User: A tryptophan sits in the largely helical site on my target, a DUF6922 domain-containing protein from Bacteroidales. How should I read the effects of replacements in a minibinder against it?

Target: MTSDELNQFTKNLFWDADPDDLDLEKHKNYIVGRVLDYGEWNDWLFIRSYYGIEIIKDTATSIRSMFPKSLSFISVMTNTPEQQFRCFENVKKKVSNPFR

Starting binder: SPEKEERRERAFEILEDIMELISKEEFQENIDEEAALIMIELLLKLGKIIKKGKKKYRKLYRKVAKKMIKIAKKVPSKKVKEAIKKLEEMLKEV

Modelled complex:
Amino acid sequence: MTSDELNQFTKNLFWDADPDDLDLEKHKNYIVGRVLDYGEWNDWLFIRSYYGIEIIKDTATSIRSMFPKSLSFISVMTNTPEQQFRCFENVKKKVSNPFR
Amino acid sequence: SPEKEERRERAFEILEDIMELISKEEFQENIDEEAALIMIELLLKLGKIIKKGKKKYRKLYRKVAKKMIKIAKKVPSKKVKEAIKKLEEMLKEV
């Protein structure tokens, strides 16, 4: 990821990755998932502008895990039922079993 | 139904986050056409969920929507003016 691209995001949003190894196209699942769970409004605006809502929908539906509020947000923004997201079963399981 | 009520509760949590965000000076000072349109779109979608919810949820929705309308009126855009009208109509339903 270039310095200009990285500067579009909230500082330290990608704390567990080397920014030099990140690529907006190759790592969109990681980037979209991180923005949805930990991003701020401007991070959302940037990825929405860069990827477009259709690519974000397709990417987000394939993500295995996200926070319940993140699933609700992306479900609302893409007008897509929560059940169509791969992570739905994981989100449902965590709510049903508070010890996990 | 419990599923529908859970969905309304999560929508309320998103509204709380929106209220915190739009109350910040930096949001109000830096808002442009695109940011206003995306936020109003989100609020319209949340309104459809919230309008059948608890009084607590609807009260916060109206507060957030009214504040966002004031902020968005500062944006010199015909599209934003049209979006504001839609949000004002949603307020009548909530």
């Amino acid at each position: 990821m270039t310095s200009d691209e990285l500067n579009q995001f909230t500082k330290n949003l990608f704390w567990d990755a080397d920014p030099d190894d990140l690529d907006l196209e190759k790592h969109k699942n990681y980037i979209v998932g991180r923005v949805l769970d930990y991003g701020e409004w401007n991070d959302w605006l940037f990825i929405r502008s860069y990827y477009g809502i259709e690519i974000i929908k397709d990417t987000a539906t394939s993500i295995r895990s996200m926070f319940p509020k993140s699933l609700s947000f992306i479900s609302v923004m893409t007008n897509t039922p929560e059940q169509q997201f791969r992570c739905f079963e994981n989100v449902k399981k965590k709510v049903s079993n508070p010890f996990r | 139904s419990p599923e529908k009520e859970e969905r309304r509760e999560r929508a309320f949590e998103i509204l709380e986050d929106i209220m915190e965000l739009i109350s910040k000076e930096e949001f109000q000072e830096n808002i442009d056409e695109e940011a206003a349109l995306i936020m109003i779109e989100l609020l319209l979608k949340l309104g459809k969920i919230i309008k059948k919810g608890k009084k607590k949820y609807r009260k916060l929705y109206r507060k957030v929507a009214k504040k966002m309308i004031k902020i968005a009126k500062k944006v010199p855009s015909k599209k934003v003016k049209e979006a504001i009208k839609k949000l004002e109509e949603m307020l009548k339903e909530v």

Advisor: As predictions, since every structure and binding effect here is computed rather than measured. Each mutant is built on the best design so far, the current lead, and compared with it.

User: In the model, does Asp32Thr tighten or loosen the complex?

Advisor: It tightens the modelled complex and becomes the current lead. Neither side chain at this binder loop position keeps a steady hold on the target, so the contacts do not explain the gain.

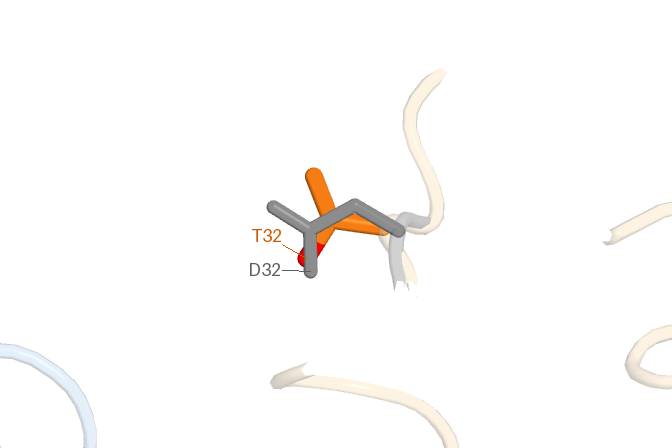
Asp32Thr, with the old side chain gray and the new one orange; target residues, blue in these close-ups, are too distant to appear. Only one of the repeated predictions is pictured each time, with dashes for its possible hydrogen bonds; some don't hold up in repeat predictions, and the text doesn't count them.

User: Would Glu41Val disrupt binding?

Advisor: Yes, predicted binding is badly disrupted, so Glu41 stays. From the binder's third helix it forms a salt bridge with target Arg48, which a short, uncharged valine cannot replace. Binder Leu42 also loses target Phe73, suggesting that the bridge steadies neighbouring packing.

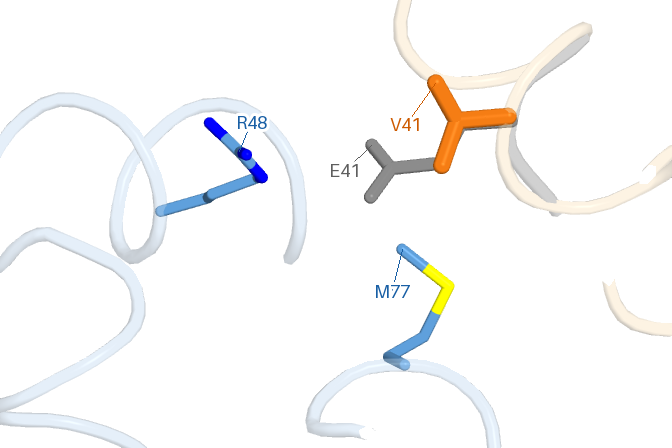
Ala35Ser is computed without this change; shown is Glu41Val with target Arg48 and Met77.

User: After Ala35Ser, does binding go down?

Advisor: No, predicted binding goes up, and the replacement is kept. In the third helix, alanine only grazes target Trp41 and Leu45. Serine adds a hydroxyl that hydrogen-bonds to that tryptophan, and binder Phe27 settles against it too. A small polar group seems to suit the edge of this hydrophobic patch.

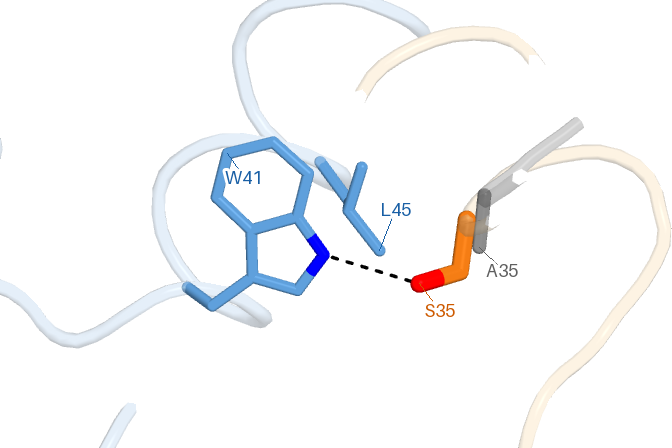
Ala35Ser with target Trp41 and Leu45.

User: Comment on whether Arg10Val favours or disfavours binding.

Advisor: It strongly disfavours predicted binding and is dropped. Both residues touch target Ser72 from the first helix, but with valine, binder Ile14 loses target Lys69 and Phe73. A short, branched side chain may support this helix less well against the target.

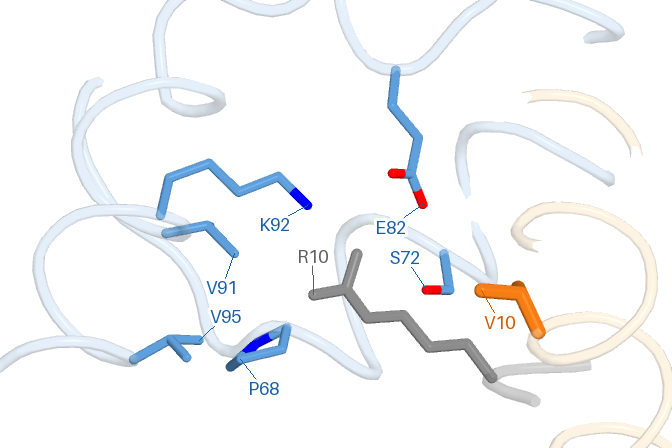
Arg10Val with nearby target residues, including Pro68, Ser72 and Glu82.

User: Is binding lower or higher after Leu42Tyr?

Advisor: Much lower in the prediction, so Leu42 stays. This third-helix leucine nestles against target Phe73 and Met77, whereas the mutant cannot be placed reliably on the target. Tyrosine's ring and hydroxyl probably fit this greasy spot poorly.

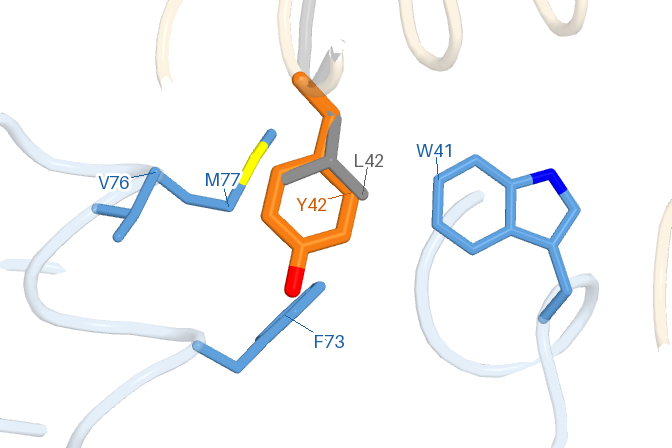
Leu42Tyr with target Trp41, Phe73, Val76 and Met77.

User: Does Arg10Gln + Leu21Met + Lys45His + Ile49Met tighten or loosen the complex?

Advisor: It greatly loosens the modelled complex and is set aside. The binder shifts, and its Gln10 hydrogen-bonds to target Ser72 and Glu82. Binder Met21 keeps leucine's contact with target Trp41. Binder His45 trades lysine's packing for a hydrogen bond to the backbone of target Val76 and contact with Asn79, while binder Met49 rests more fully on that valine.

However, binder Ile14 loses target Lys69 and Ser72, and binder Glu6 loses its salt bridge to target Lys92. The new contacts evidently do not compensate, though no single replacement can be blamed.

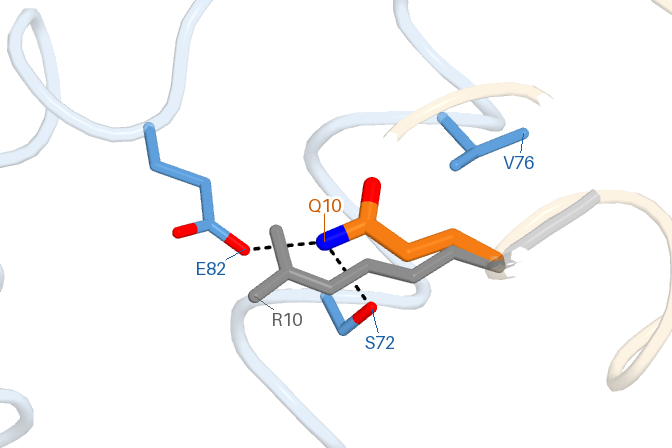
Arg10Gln with target Ser72, Val76 and Glu82, the old binder laid onto the new pose.

User: Would Leu42Ile disrupt binding?

Advisor: Yes, severely in the prediction, and leucine is retained. Its contacts with target Phe73 and Met77 give way to an uncertain binding pose. Isoleucine is the same size but branches nearer the backbone, so shape appears to matter as well as hydrophobicity.

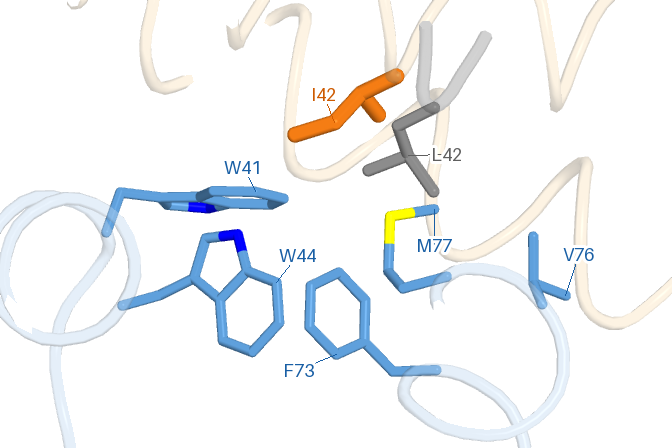
Leu42Ile with target Trp41, Trp44, Phe73, Val76 and Met77.

User: Does binding go down with Glu6Thr?

Advisor: No, predicted binding stays about level, and the current lead stands. Threonine gives up the first-helix glutamate's salt bridge to target Lys92 and makes no lasting contact. That bridge seems dispensable, perhaps because water competes for the charges.

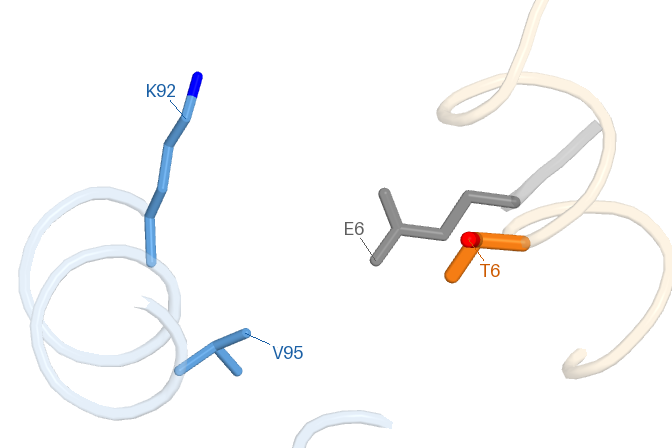
Glu6Thr with target Lys92 and Val95.

User: Does Lys45Glu favour or disfavour binding?

Advisor: The model strongly disfavours it, so Lys45 stays. Lysine lies along target Val76 and Met77 from the third helix, while glutamate merely brushes Val76 and Asn79. Binder Arg10 gains a hydrogen bond to target Ser72, but the links from binder Ile14 to target Lys69 and binder Glu6 to target Lys92 disappear. Lysine's long hydrocarbon stem probably matters, and charge may too.

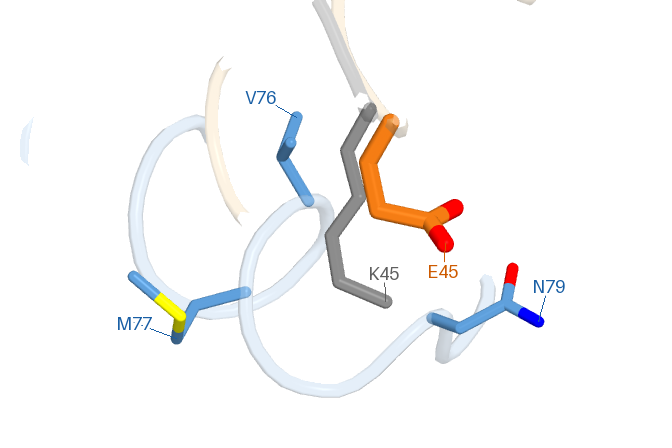
Lys45Glu with target Val76, Met77 and Asn79.

User: Is binding lower or higher after Ile38Leu?

Advisor: Neither; predicted binding is essentially the same, and the current lead keeps isoleucine. Both side chains reach target Trp41, Leu45 and Arg48 from the third helix. Unlike binder position 42, this spot seems to accept either branching pattern.

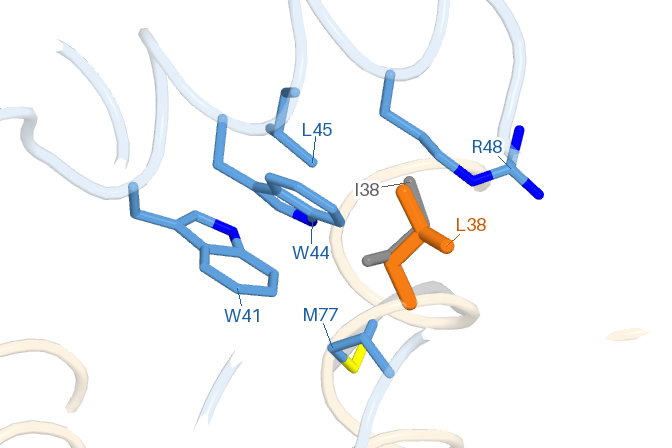
Ile38Leu with target Trp41, Trp44, Leu45, Arg48 and Met77.

User: Does Lys45Trp tighten or loosen the complex?

Advisor: It loosens the modelled complex sharply and is discarded. Lysine fits along target Val76 and Met77, but with tryptophan the model finds no dependable arrangement. A broad, rigid ring apparently cannot stand in for a slender, flexible chain.

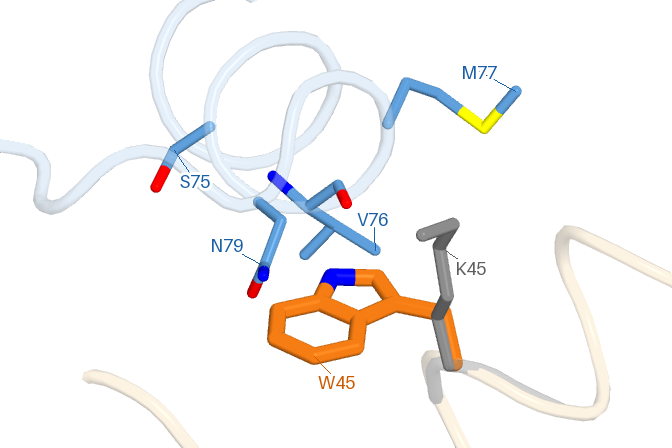
Lys45Trp with target Ser75, Val76, Met77 and Asn79, the mutant laid onto the earlier design's pose.

User: Would Ile14Glu disrupt binding?

Advisor: Yes, predicted binding suffers heavily, so Ile14 stays. Isoleucine holds the first helix against target Lys69, Ser72 and Phe73. With glutamate the binder moves, and the new residue meets target Leu45 and forms a salt bridge with Arg48. Binder Glu6, Ser35 and Leu42 lose target Lys92, Trp41 and Phe73, respectively. A charge is probably unwelcome in the original, largely nonpolar seat.

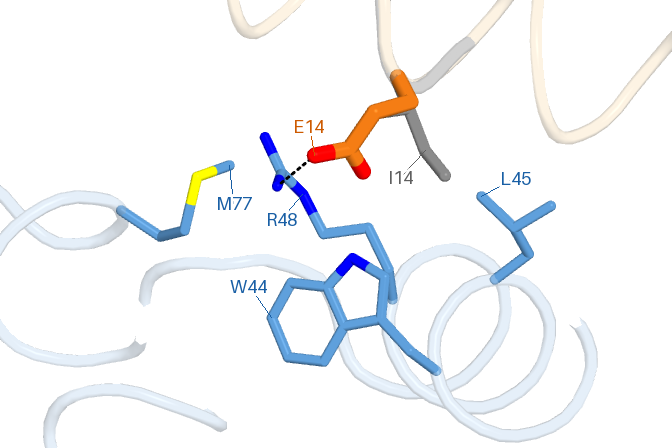
Ile14Glu with target Trp44, Leu45, Arg48 and Met77, the old binder laid onto the new pose.

User: After Thr32Asn + Ala36Thr + Ile38Thr + Tyr61Phe, does binding go down?

Advisor: Yes, predicted binding drops steeply, and none is kept. Binder positions 32, 36 and 61 have no stable target contact before or after. Binder Thr38 keeps target Trp41 and Leu45 but loses Arg48, and binder Lys45 loses target Met77. A smaller, more polar residue at 38 is a plausible cause, but its effect is not isolated.

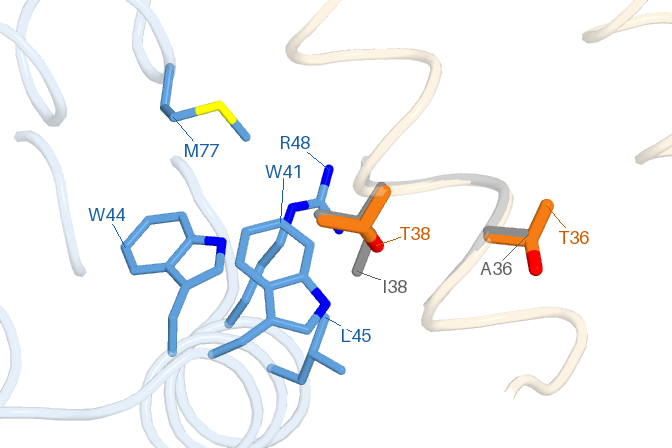
Ile38Thr and Ala36Thr with target Trp41, Trp44, Leu45, Arg48 and Met77.

User: Comment on whether Glu34His favours or disfavours binding.

Advisor: It strongly disfavours computed binding, so Glu34 remains. This third-helix glutamate only skims target Leu45 and Ser49, while histidine leans on Leu45. Meanwhile, binder Glu6, Ile14 and Leu42 lose target Lys92, Lys69 and Phe73, respectively. Snugger contact at this edge may unsettle the rest of the interface.

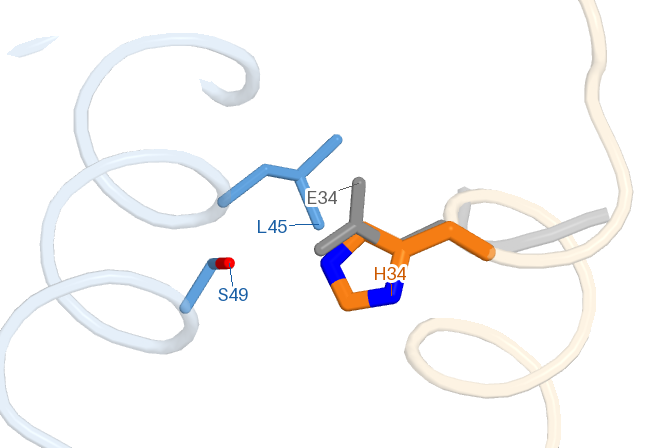
Glu34His with target Leu45 and Ser49.

User: Is binding lower or higher after Leu42Val?

Advisor: Far lower in the model, and leucine stays. Valine keeps target Met77 but loses Phe73, and a new contact between binder Ile49 and target Val76 does not make up for it. As with isoleucine, branching near the backbone seems unsuitable, and valine also has less reach.

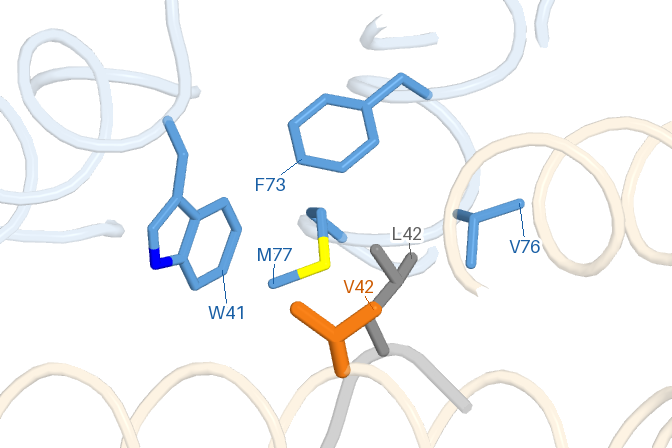
Leu42Val with target Trp41, Phe73, Val76 and Met77.

User: Does Ile14Tyr + Phe27Val + Ile38Asp + Leu42Phe tighten or loosen the complex?

Advisor: It loosens the modelled complex greatly and is not carried forward. The original residues cover much of the hydrophobic surface, including target Trp41, Leu45, Phe73 and Met77, and the mutant has no trustworthy placement. Bulkier rings at binder positions 14 and 42, a lost ring at 27 and a charge at 38 could each contribute.

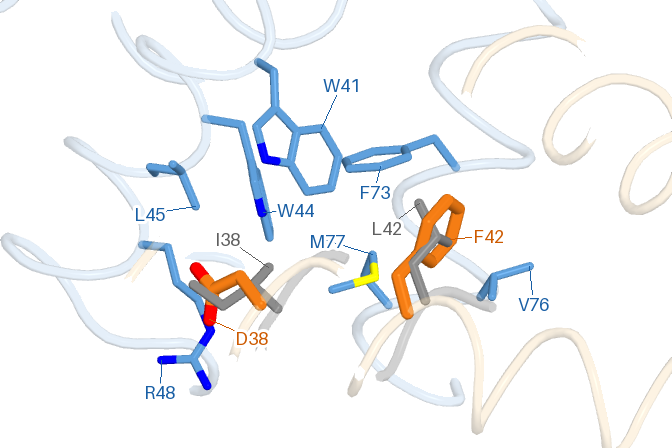
Leu42Phe and Ile38Asp with target residues including Trp41, Leu45, Arg48, Phe73 and Met77.

User: Would Arg10Tyr + Glu13Leu + Ile38Val + Glu89Lys disrupt binding?

Advisor: No, it enhances predicted binding and becomes the current lead. Where binder Arg10 rests against target Ser72, tyrosine also covers Pro68 and Lys69. Binder Leu13, like the glutamate before it, hardly reaches target Lys69. Binder Val38 preserves contact with target Trp41, Leu45 and Arg48, and binder position 89, in the fifth helix, has no steady partner. The ring's wider coverage is an appealing explanation, but credit belongs to the whole set.

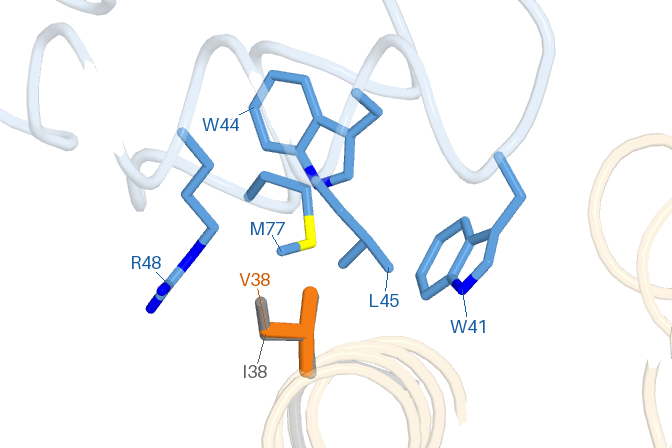
Ile38Val with target Trp41, Trp44, Leu45, Arg48 and Met77.

User: Does binding go down after Glu6Asp?

Advisor: No, it stays about level in the prediction, so Glu6 is retained. Aspartate preserves the salt bridge to target Lys92 but sits near the like charge of target Glu82. As with threonine, this position appears forgiving.

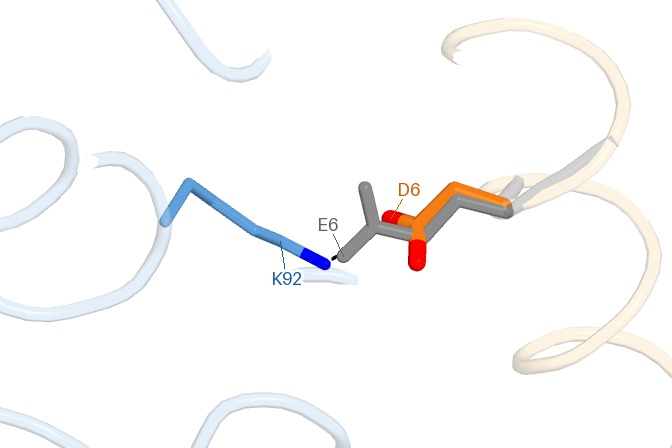
Glu6Asp with target Lys92.

User: Which design is best overall?

Advisor: The one carrying Arg10Tyr + Glu13Leu + Asp32Thr + Ala35Ser + Ile38Val + Glu89Lys. It is predicted to bind far better than the starting binder, with a confidently modelled interface.

Final binder: SPEKEERREYAFLILEDIMELISKEEFQENITEESALVMIELLLKLGKIIKKGKKKYRKLYRKVAKKMIKIAKKVPSKKVKEAIKKLEKMLKEV

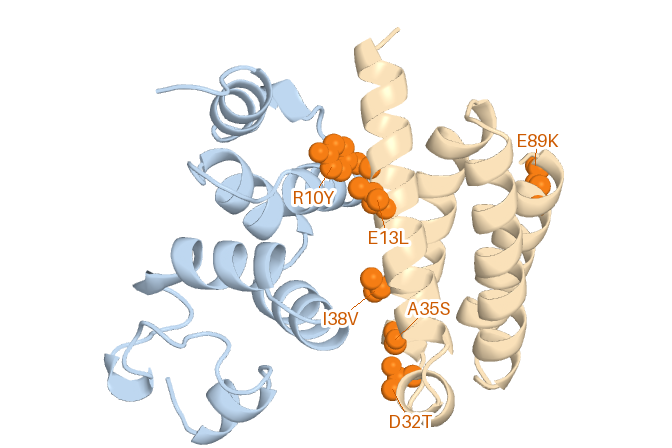
The final complex, with the target pale blue, the binder pale orange and side chains that differ from the start as orange spheres.

User: What does this target want from a binder?

Advisor: The predictions favour a closely fitted hydrophobic centre. Binder Leu42 meets target Trp41, Phe73 and Met77, and no alternative tried matches it. Binder Ile14 supplies nonpolar contact with target Phe73, while binder position 38 accepts isoleucine, leucine or, in combination, valine. Binder Leu21, Phe27 and Met39 surround target Trp41, and binder Leu46 covers target Val76, though none is tested alone.

Around that centre, the model favours binder Glu41 pairing with target Arg48, a small hydroxyl at binder position 35 for target Trp41, and a long, flexible binder Lys45, which in the final design touches target Val76 and hydrogen-bonds to Asn79. Binder position 10 seems to need a sizeable side chain, such as arginine or tyrosine. Binder Asp17 pairs with target Lys69 but is untested, and the bridge from binder Glu6 looks optional.

In the binder, the predictions argue against rings or branching near the backbone at 42, glutamate at 14 or 45, tryptophan at 45, valine at 10 or 41, and histidine at 34. They also warn against gaining a local contact at the expense of the established fit.